Designing an antibody Fv against a contact-dependent growth inhibition immunity protein

The chemical problem at this site is that glutamates and glutamines, which are costly to strip of water, lie among valines, leucines and a proline on a surface of helices and loops. The target is a contact-dependent growth inhibition system immunity protein from Streptomycetaceae. Nothing here was assayed: all structures and effects on binding are model predictions.

Target: MTRPVNRGRSIEELERERSPAPPADATRLVAAVHALRCQPIGELTVEAMRLLIRQDVGLRYLLPMAVELLQENPLAEGDLYPGDLLSAALSRDPAVWNKSPELRQVLCVIVSELVVVPPTLQEVIKQFRTASRCPGTAVAGGGVRSVGS

Starting Fv: VH: EVQLQESGPSLVKPSQTLSLTCSVTGDSVRYYIYSWIRKFPGNKLEYMGYIDGAGSTYYHPSLKSRISITRDTSKNQYYLQLNSVTTEDTATYYCASRLRGVWGAGTTVTVSS VL: DIVLTQSPATLSVTPGDSVSLSCRASQSIEFFLHWYQQKSHESPRLLIKYASWLASGIPSRFSGSGSGTDFTLSINSVETEDFGMYFCQQRFTEPHTFGGGTKLEIK

Predicted starting complex, target first:
């Protein structure tokens, strides 16, 4: 499940893959991603994690960290809106979660506990619940595991 | 940083109604599930019930006839009401954020004549 | 209701000892088990989420393991601030019941 990772290492170090320096005319996004890949993951801000996750960068290392933070604050905000980190995580290709089924189940619980969903999150939560086949709420509906199992 | 704090009377007479308030800061009662839990003398914990962000409730079956959990979203508070108390309801009462696992400091309520 | 049985009821140790506390569920709860610490005159403090996930701010000497029906909380090199009560709670189905607790006390 979640295992300790040396958070003093960067994504570049953890993946053992160096990216070439971006060209001088690179967009701000490309330059930012390159720079953030070189920062220790323990020093990444919510916005840095949101940006990298949105770009599918370092997911193996960043998704466990993001889920850890989202358990404490599902509406954690980077630079865009409350819950923008959650949105970035939930909007990953479903195949990402097949590699991490326990993280997927934890995200299912997080979204079920957010009963009144902010408008900015409604569609992404609906799509995630459907794609991940989340059970009902962890409360009365979530008791499905105990009923027929 | 989510903080929860219980308030209410420390002494209630048998057959009366126990009423407690949980004040929540750093979080909104509109979005999350909040619970009431009590600890009896002898350290036994009992999950009493919850209220969710839509205002729907769950009550432990043993308490269902006597318990009510409500909220006031404008004050960011939720409440416990336990009717017809007896000395067996003497306990420390906690409010808790279900998802975050954060508990209030607790308030000790003694039911005694 | 799912019954959680914690053992031992009391565990007397010297600071520096490593210990394990057991929580056994009456039926499978997959990995939906949380561990709490409660010291005298304090509120419960979340230690472990989902059997093995260390809660924010909890020292790394705490760890959790298990799935299904058998769960263990381990404390590597007990410190003086670790003495108190430890409770498990299942989050698999309502009501989210608690174990009876283990008292960790100084020998």
């Amino acid at each position: 499940m979640t295992r300790p990772v040396n958070r003093g290492r960067s994504i570049e170090e953890l993946e053992r893959e160096r990216s070439p320096a971006p060209p001088a005319d690179a967009t701000r996004l490309v330059a930012a991603v390159h720079a953030l890949r070189c920062q220790p993951i323990g020093e990444l801000t919510v916005e840095a994690m949101r940006l990298l996750i949105r770009q599918d960068v370092g997911l193996r290392y960043l998704l466990p960290m993001a889920v850890e933070l989202l358990q404490e604050n599902p509406l954690a905000e980077g630079d865009l809106y409350p819950g923008d980190l959650l949105s970035a995580a939930l909007s990953r290709d479903p195949a990402v979660w097949n590699k991490s089924p326990e993280l997927r189940q934890v995200l299912c619980v997080i979204v079920s506990e957010l009963v009144v969903v902010p408008p900015t999150l409604q569609e992404v939560i609906k799509q995630f619940r459907t794609a991940s086949r989340c059970p009902g709420t962890a409360v009365a509906g979530g008791g499905v595991r105990s009923v027929g199992s | 940083e989510v903080q929860l704090q219980e308030s209410g009377p420390s002494l209630v007479k048998p057959s009366q109604t126990l009423s407690l308030t949980c004040s929540v800061t750093g979080d909104s009662v509109r979005y999350y599930i909040y619970s009431w839990i009590r600890k009896f003398p002898g350290n036994k914990l009992e999950y009493m019930g919850y209220i969710d962000g839509a205002g729907s409730t769950y009550y432990h079956p043993s308490l269902k006839s006597r318990i009510s959990i409500t909220r006031d979203t404008s004050k960011n508070q939720y409440y416990l009401q336990l009717n017809s108390v007896t000395t067996e309801d003497t306990a420390t009462y906690y409010c808790a954020s279900r998802l975050r696992g954060v508990w209030g400091a607790g308030t000790t309520v003694t039911v005694s004549s | 209701d799912i019954v959680l049985t914690q053992s031992p009821a009391t565990l007397s140790v010297t600071p520096g000892d490593s210990v394990s506390l057991s929580c056994r569920a009456s039926q499978s709860i997959e990995f939906f088990l949380h561990w709490y610490q409660q010291k005298s005159h304090e509120s419960p403090r979340l230690l472990i989420k989902y059997a093995s996930w260390l809660a924010s701010g909890i020292p790394s000497r705490f760890s959790g393991s298990g799935s299904g029906t058998d769960f263990t909380l381990s404390i590597n090199s007990v410190e003086t601030e670790d003495f108190g009560m430890y409770f498990c709670q299942q989050r698999f189905t309502e009501p989210h019941t608690f174990g009876g607790g283990t008292k960790l006390e100084i020998k």

HC and LC mark the binder's heavy and light chains, each numbered sequentially rather than by an antibody scheme.

With HC Y50T + LC S56G, predicted binding is impaired. HC Tyr50 in CDR-H2 has no steady target contact, and LC Ser56 in CDR-L2 only grazes target Glu72. The variant cannot be placed reliably, and the old contacts do not explain why. The start remains the working design.

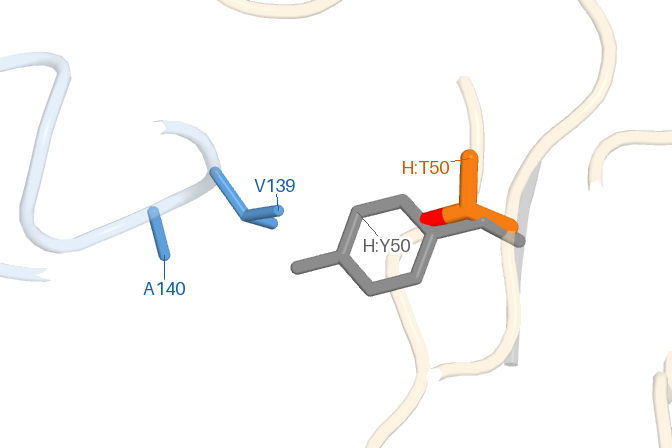
HC Y50T overlaid on the earlier pose near target Val139 and Ala140, with the old side chain gray, the new one orange and target residues blue. Each close-up shows one of several predicted models, with close polar atoms joined by dashes; the text follows the consensus of the predictions, so the two can differ.

LC F31M + LC E94D on this target: a probable improvement. In CDR-L1, Phe31 lies against target Glu102, Gln105 and Val106, and methionine keeps the first two. In CDR-L3, the shorter Asp94 gives up target Val139. The pose shifts, HC Tyr50 gains a hydrogen bond to target Arg145, and LC Trp53 leaves target Glu68. A flexible methionine may let the Fv settle better, but neither mutation is isolated. Both are kept.

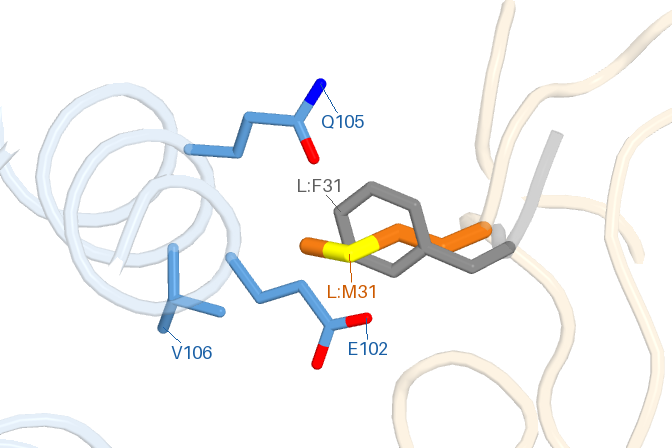
LC F31M beside target Glu102, Gln105 and Val106.

In modelled binding, HC A54T + HC L99K is a large step backward from the working design. Ala54 in CDR-H2 just brushes target Val115 and Val116, while Leu99 in CDR-H3 rests on target Pro74 and Glu113. No dependable pose emerges. Lysine might look attractive near a glutamate, but burying its charge against proline could cost more than it returns. The pair is dropped.

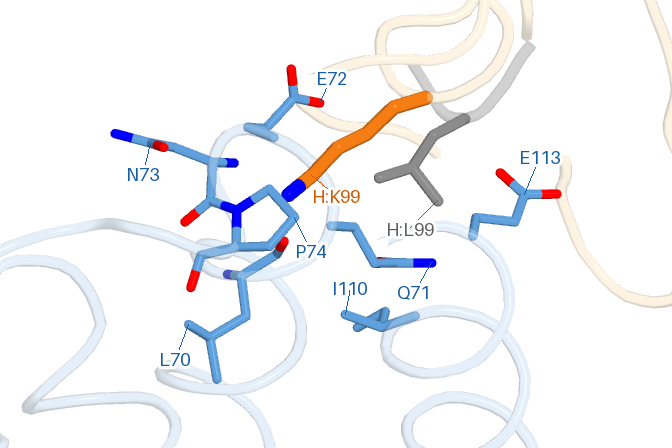
HC L99K overlaid on the earlier pose, near target Pro74, Ile110 and Glu113.

Introducing HC Y34W + LC F32L increases predicted affinity. HC position 34 in CDR-H1 makes no steady target contact with either ring, so any effect is probably indirect. In CDR-L1, Phe32 touches target Val109, whereas the smaller leucine meets Gln105. HC Ile33 and LC Trp53 regain target Val115 and Glu68 respectively, while HC Leu99 and Arg100 lose packing against target Glu113 and Glu72. Both mutations join the working design.

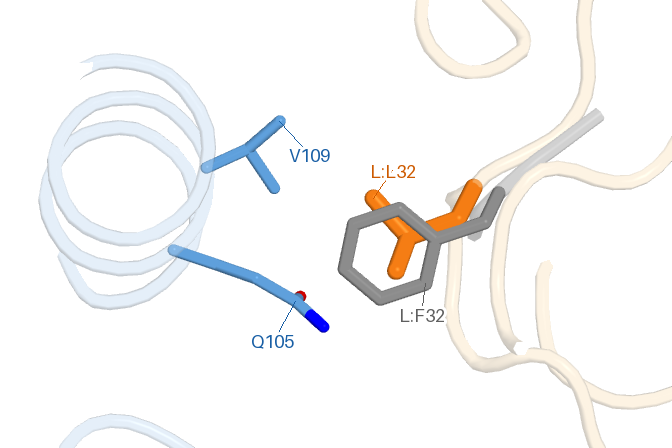
LC F32L with target Gln105 and Val109.

Under HC G53L + HC A54Q, computed binding is severely impaired. These small CDR-H2 residues skim target Val115 and Val116, with Ala54 also near target Ser149. The variant has no trustworthy pose and is discarded. Larger side chains may not fit here, or the loop may need glycine's backbone freedom.

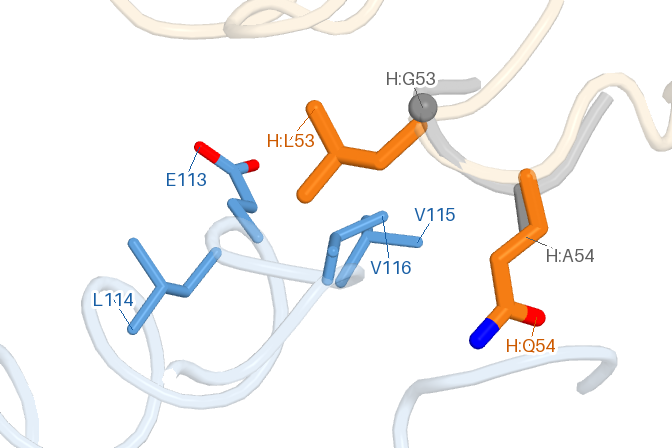
HC G53L + HC A54Q overlaid on the earlier pose, beside target Glu113 through Val116.

For HC Y58D + LC F92L, the forecast is a probable impairment. Tyr58 in CDR-H2 covers target Gly143 and Val144, and aspartate loses that contact. LC position 92 in CDR-L3 has no steady target partner before or after. The lost packing or the added charge could be responsible, as could an indirect effect of the leucine. Neither mutation is kept.

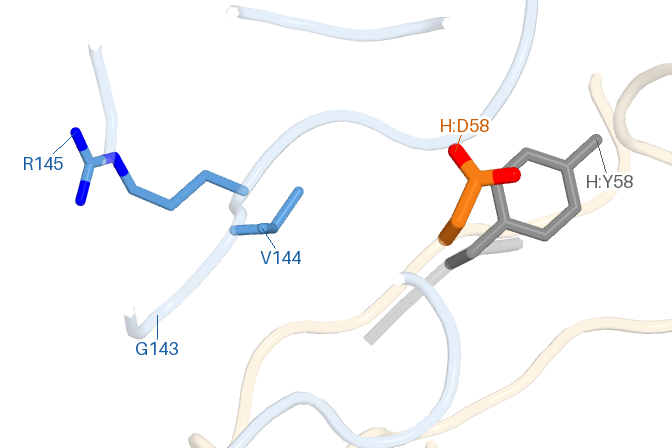
HC Y58D near target Gly143, Val144 and Arg145.

HC Y32A + LC L32Q is, in predicted binding, a major setback. HC Tyr32 in CDR-H1 sits against target Pro74 and Leu114, and LC Leu32 against target Gln105. The new contacts are uncertain, but alanine probably leaves that nonpolar patch uncovered, and glutamine is harder to bury than leucine. The working design stands.

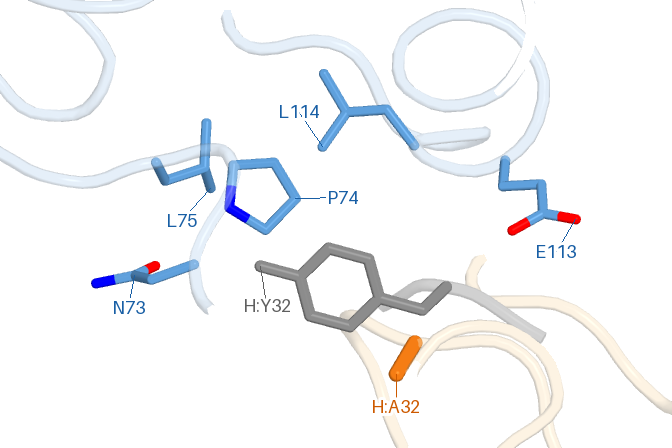
HC Y32A overlaid on the earlier pose, near target Pro74, Glu113 and Leu114.

Making HC Y31S + HC D52N + LC W53F sharply decreases expected affinity. HC Tyr31 in CDR-H1 touches target Val116, and HC Asp52 in CDR-H2 touches target Val115. LC Trp53 in CDR-L2 spreads across target Met1, Val67, Glu68, Gln71 and Leu103. Shrinking two aromatics plausibly sacrifices buried surface, though without a reliable pose or separate tests the blame cannot be divided. All three are dropped.

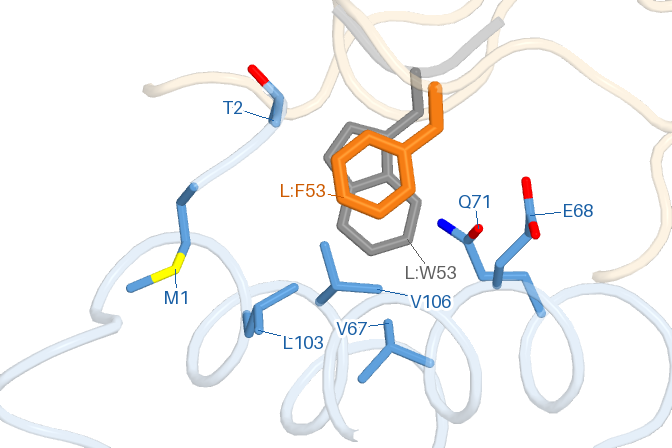
LC W53F among target Met1, Val67, Glu68, Gln71, Leu103 and Val106.

Binding under HC Y58G + HC R98K is predicted to be greatly impaired. Glycine removes the ring lying on target Gly143 and Val144, and Arg98 in CDR-H3 forms a salt bridge with target Glu113. The variant finds no convincing placement and is set aside. Lysine keeps the charge but may miss arginine's reach and hydrogen-bond geometry.

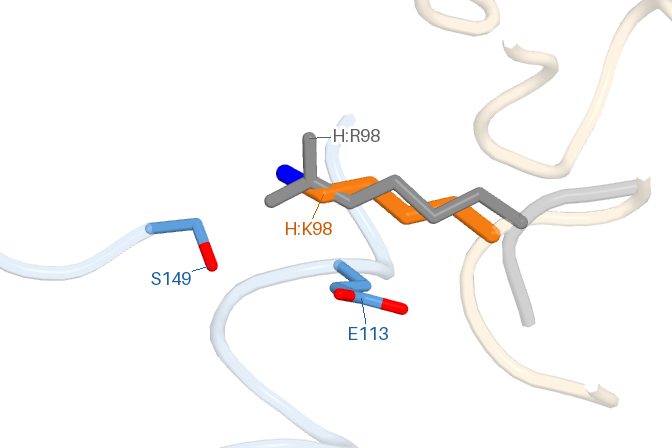
HC R98K with target Glu113 and Ser149.

HC Y50W + HC R100S + LC R91E on this target: a probable impairment, and a large one. HC Tyr50 has no steady contact at this stage, Arg100 in CDR-H3 hydrogen-bonds to the backbone of target Glu72, and Arg91 in CDR-L3 pairs with target Glu113. The new pose is unresolved. Serine is probably too short for that hydrogen bond, and glutamate would be expected to repel Glu113. None is carried forward.

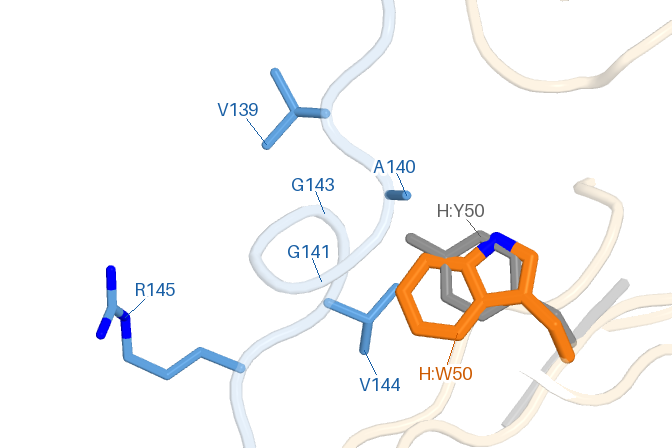
HC Y50W near target Val139, Ala140, Val144 and Arg145.

In computed binding, LC M31F + LC D94G falls far behind the working design. LC Met31 contacts target Glu102 and Gln105, while LC Asp94 hardly reaches target Ala140 and Gly143. No clear pose results, and both mutations are dropped. The outcome fits a preference for methionine over the original phenylalanine, but glycine loosening CDR-L3 could explain it too.

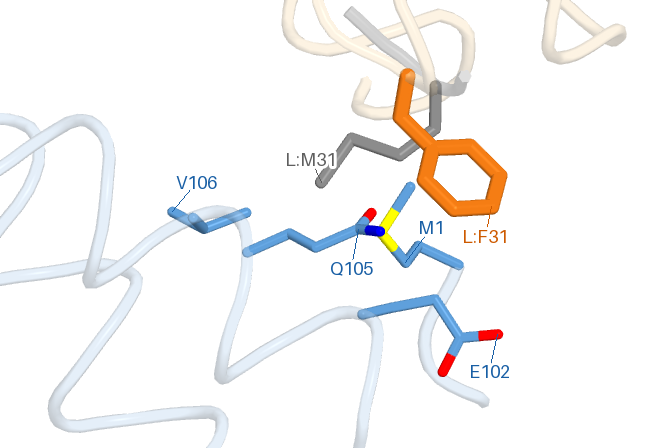
LC M31F beside target Glu102, Gln105 and Val106.

Introducing HC V29I + LC E30D raises predicted affinity. HC position 29 in CDR-H1 has no steady target contact either way. In CDR-L1, Asp30 keeps the glutamate's hydrogen bond to target Gln105 and also nestles against that residue. The shorter acid may fit more snugly, while isoleucine might support its own loop. Both are adopted.

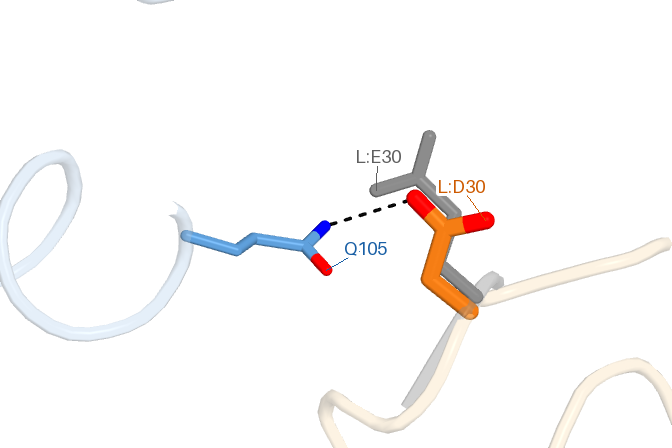
LC E30D with target Gln105.

With HC I33V + HC Y58M + LC R91I, modelled binding is improved. In CDR-H1, Ile33 contacts target Glu113 and Val115. Valine lets go of Val115, stays against Glu113 and adds a backbone hydrogen bond to it. HC Met58 loses the tyrosine's contact with target Gly143, so that ring is dispensable here. LC position 91 trades its salt bridge with target Glu113 for nonpolar contact with target Val109.

The pose shifts as well. HC Tyr32 now lies against target Glu113 and forms a backbone-to-backbone hydrogen bond with it, and HC Arg98 bonds to target Ser112. HC Tyr31 leaves target Val116, and LC Met31 leaves target Gln105. The smaller valine may let the backbones approach, though the credit belongs to the set. All three are kept.

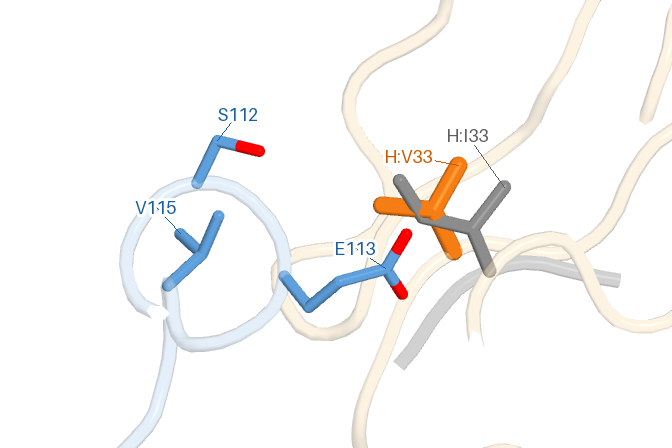
HC I33V beside target Ser112, Glu113 and Val115.

For HC T57Q + HC L99K + LC Y50K, the prediction is a severe impairment. Thr57 in CDR-H2 only skirts target Ser146 and Gly148, and HC Leu99 rests on target Pro74 and Glu113. LC Tyr50 in CDR-L2 hydrogen-bonds to target Gln71 and lies against Gln71, Val106 and Val109. The variant cannot be positioned with confidence and is dropped. Both lysines probably put charge where nonpolar contact is preferred.

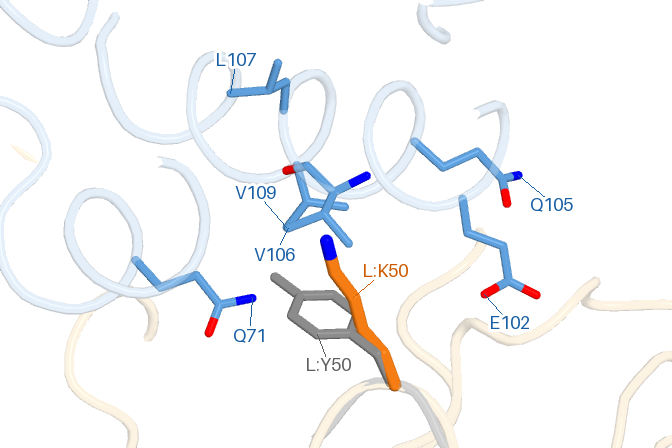
LC Y50K overlaid on the earlier pose, near target Gln71, Val106 and Val109.

The best design overall carries HC V29I + I33V + Y34W + Y58M and LC E30D + F31M + F32L + R91I + E94D. It is predicted to bind far better than the start, with a confidently modelled interface.

Final Fv: VH: EVQLQESGPSLVKPSQTLSLTCSVTGDSIRYYVWSWIRKFPGNKLEYMGYIDGAGSTMYHPSLKSRISITRDTSKNQYYLQLNSVTTEDTATYYCASRLRGVWGAGTTVTVSS VL: DIVLTQSPATLSVTPGDSVSLSCRASQSIDMLLHWYQQKSHESPRLLIKYASWLASGIPSRFSGSGSGTDFTLSINSVETEDFGMYFCQQIFTDPHTFGGGTKLEIK

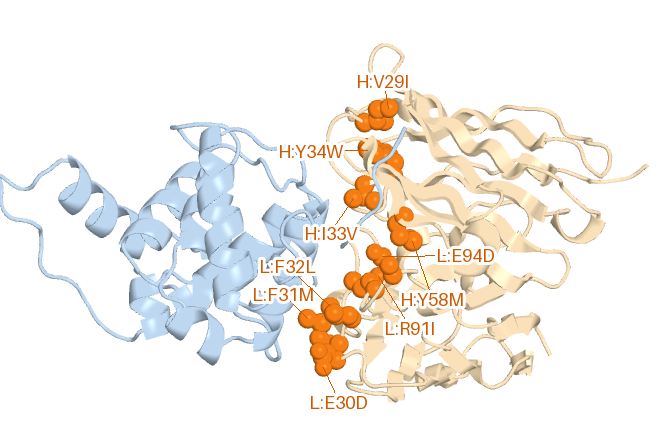
The final complex, with the target pale blue, the binder pale orange and side chains that differ from the start as orange spheres.

The predictions favor a heavy chain gathered around target Glu113, with a salt bridge from HC Arg98 and backbone hydrogen bonds involving HC Tyr32 and Val33. They favor an aromatic at HC 32 and leucine at HC 99 over target Pro74, with HC Arg100 reaching the backbone of target Glu72. HC Asp52 and Ala54 meet target Val115, where a compact CDR-H2 appears to fit best.

On the light chain, the favored surface is aromatic and aliphatic: LC Tyr50, Trp53 and Ile91 together cover target Val67, Leu103, Val106 and Val109, and LC Met31 rests on target Glu102. Polar partners complete it, with LC Lys49 engaging target Gln71 and Glu72, and LC Asp30 engaging target Gln105.

Because mutations came in groups, the warnings are inferences. The predictions argue against lysine at HC 99 or LC 50, an acid at LC 91, added bulk at HC 53 and 54, smaller side chains at HC 32 or LC 53, and replacing either CDR-H3 arginine.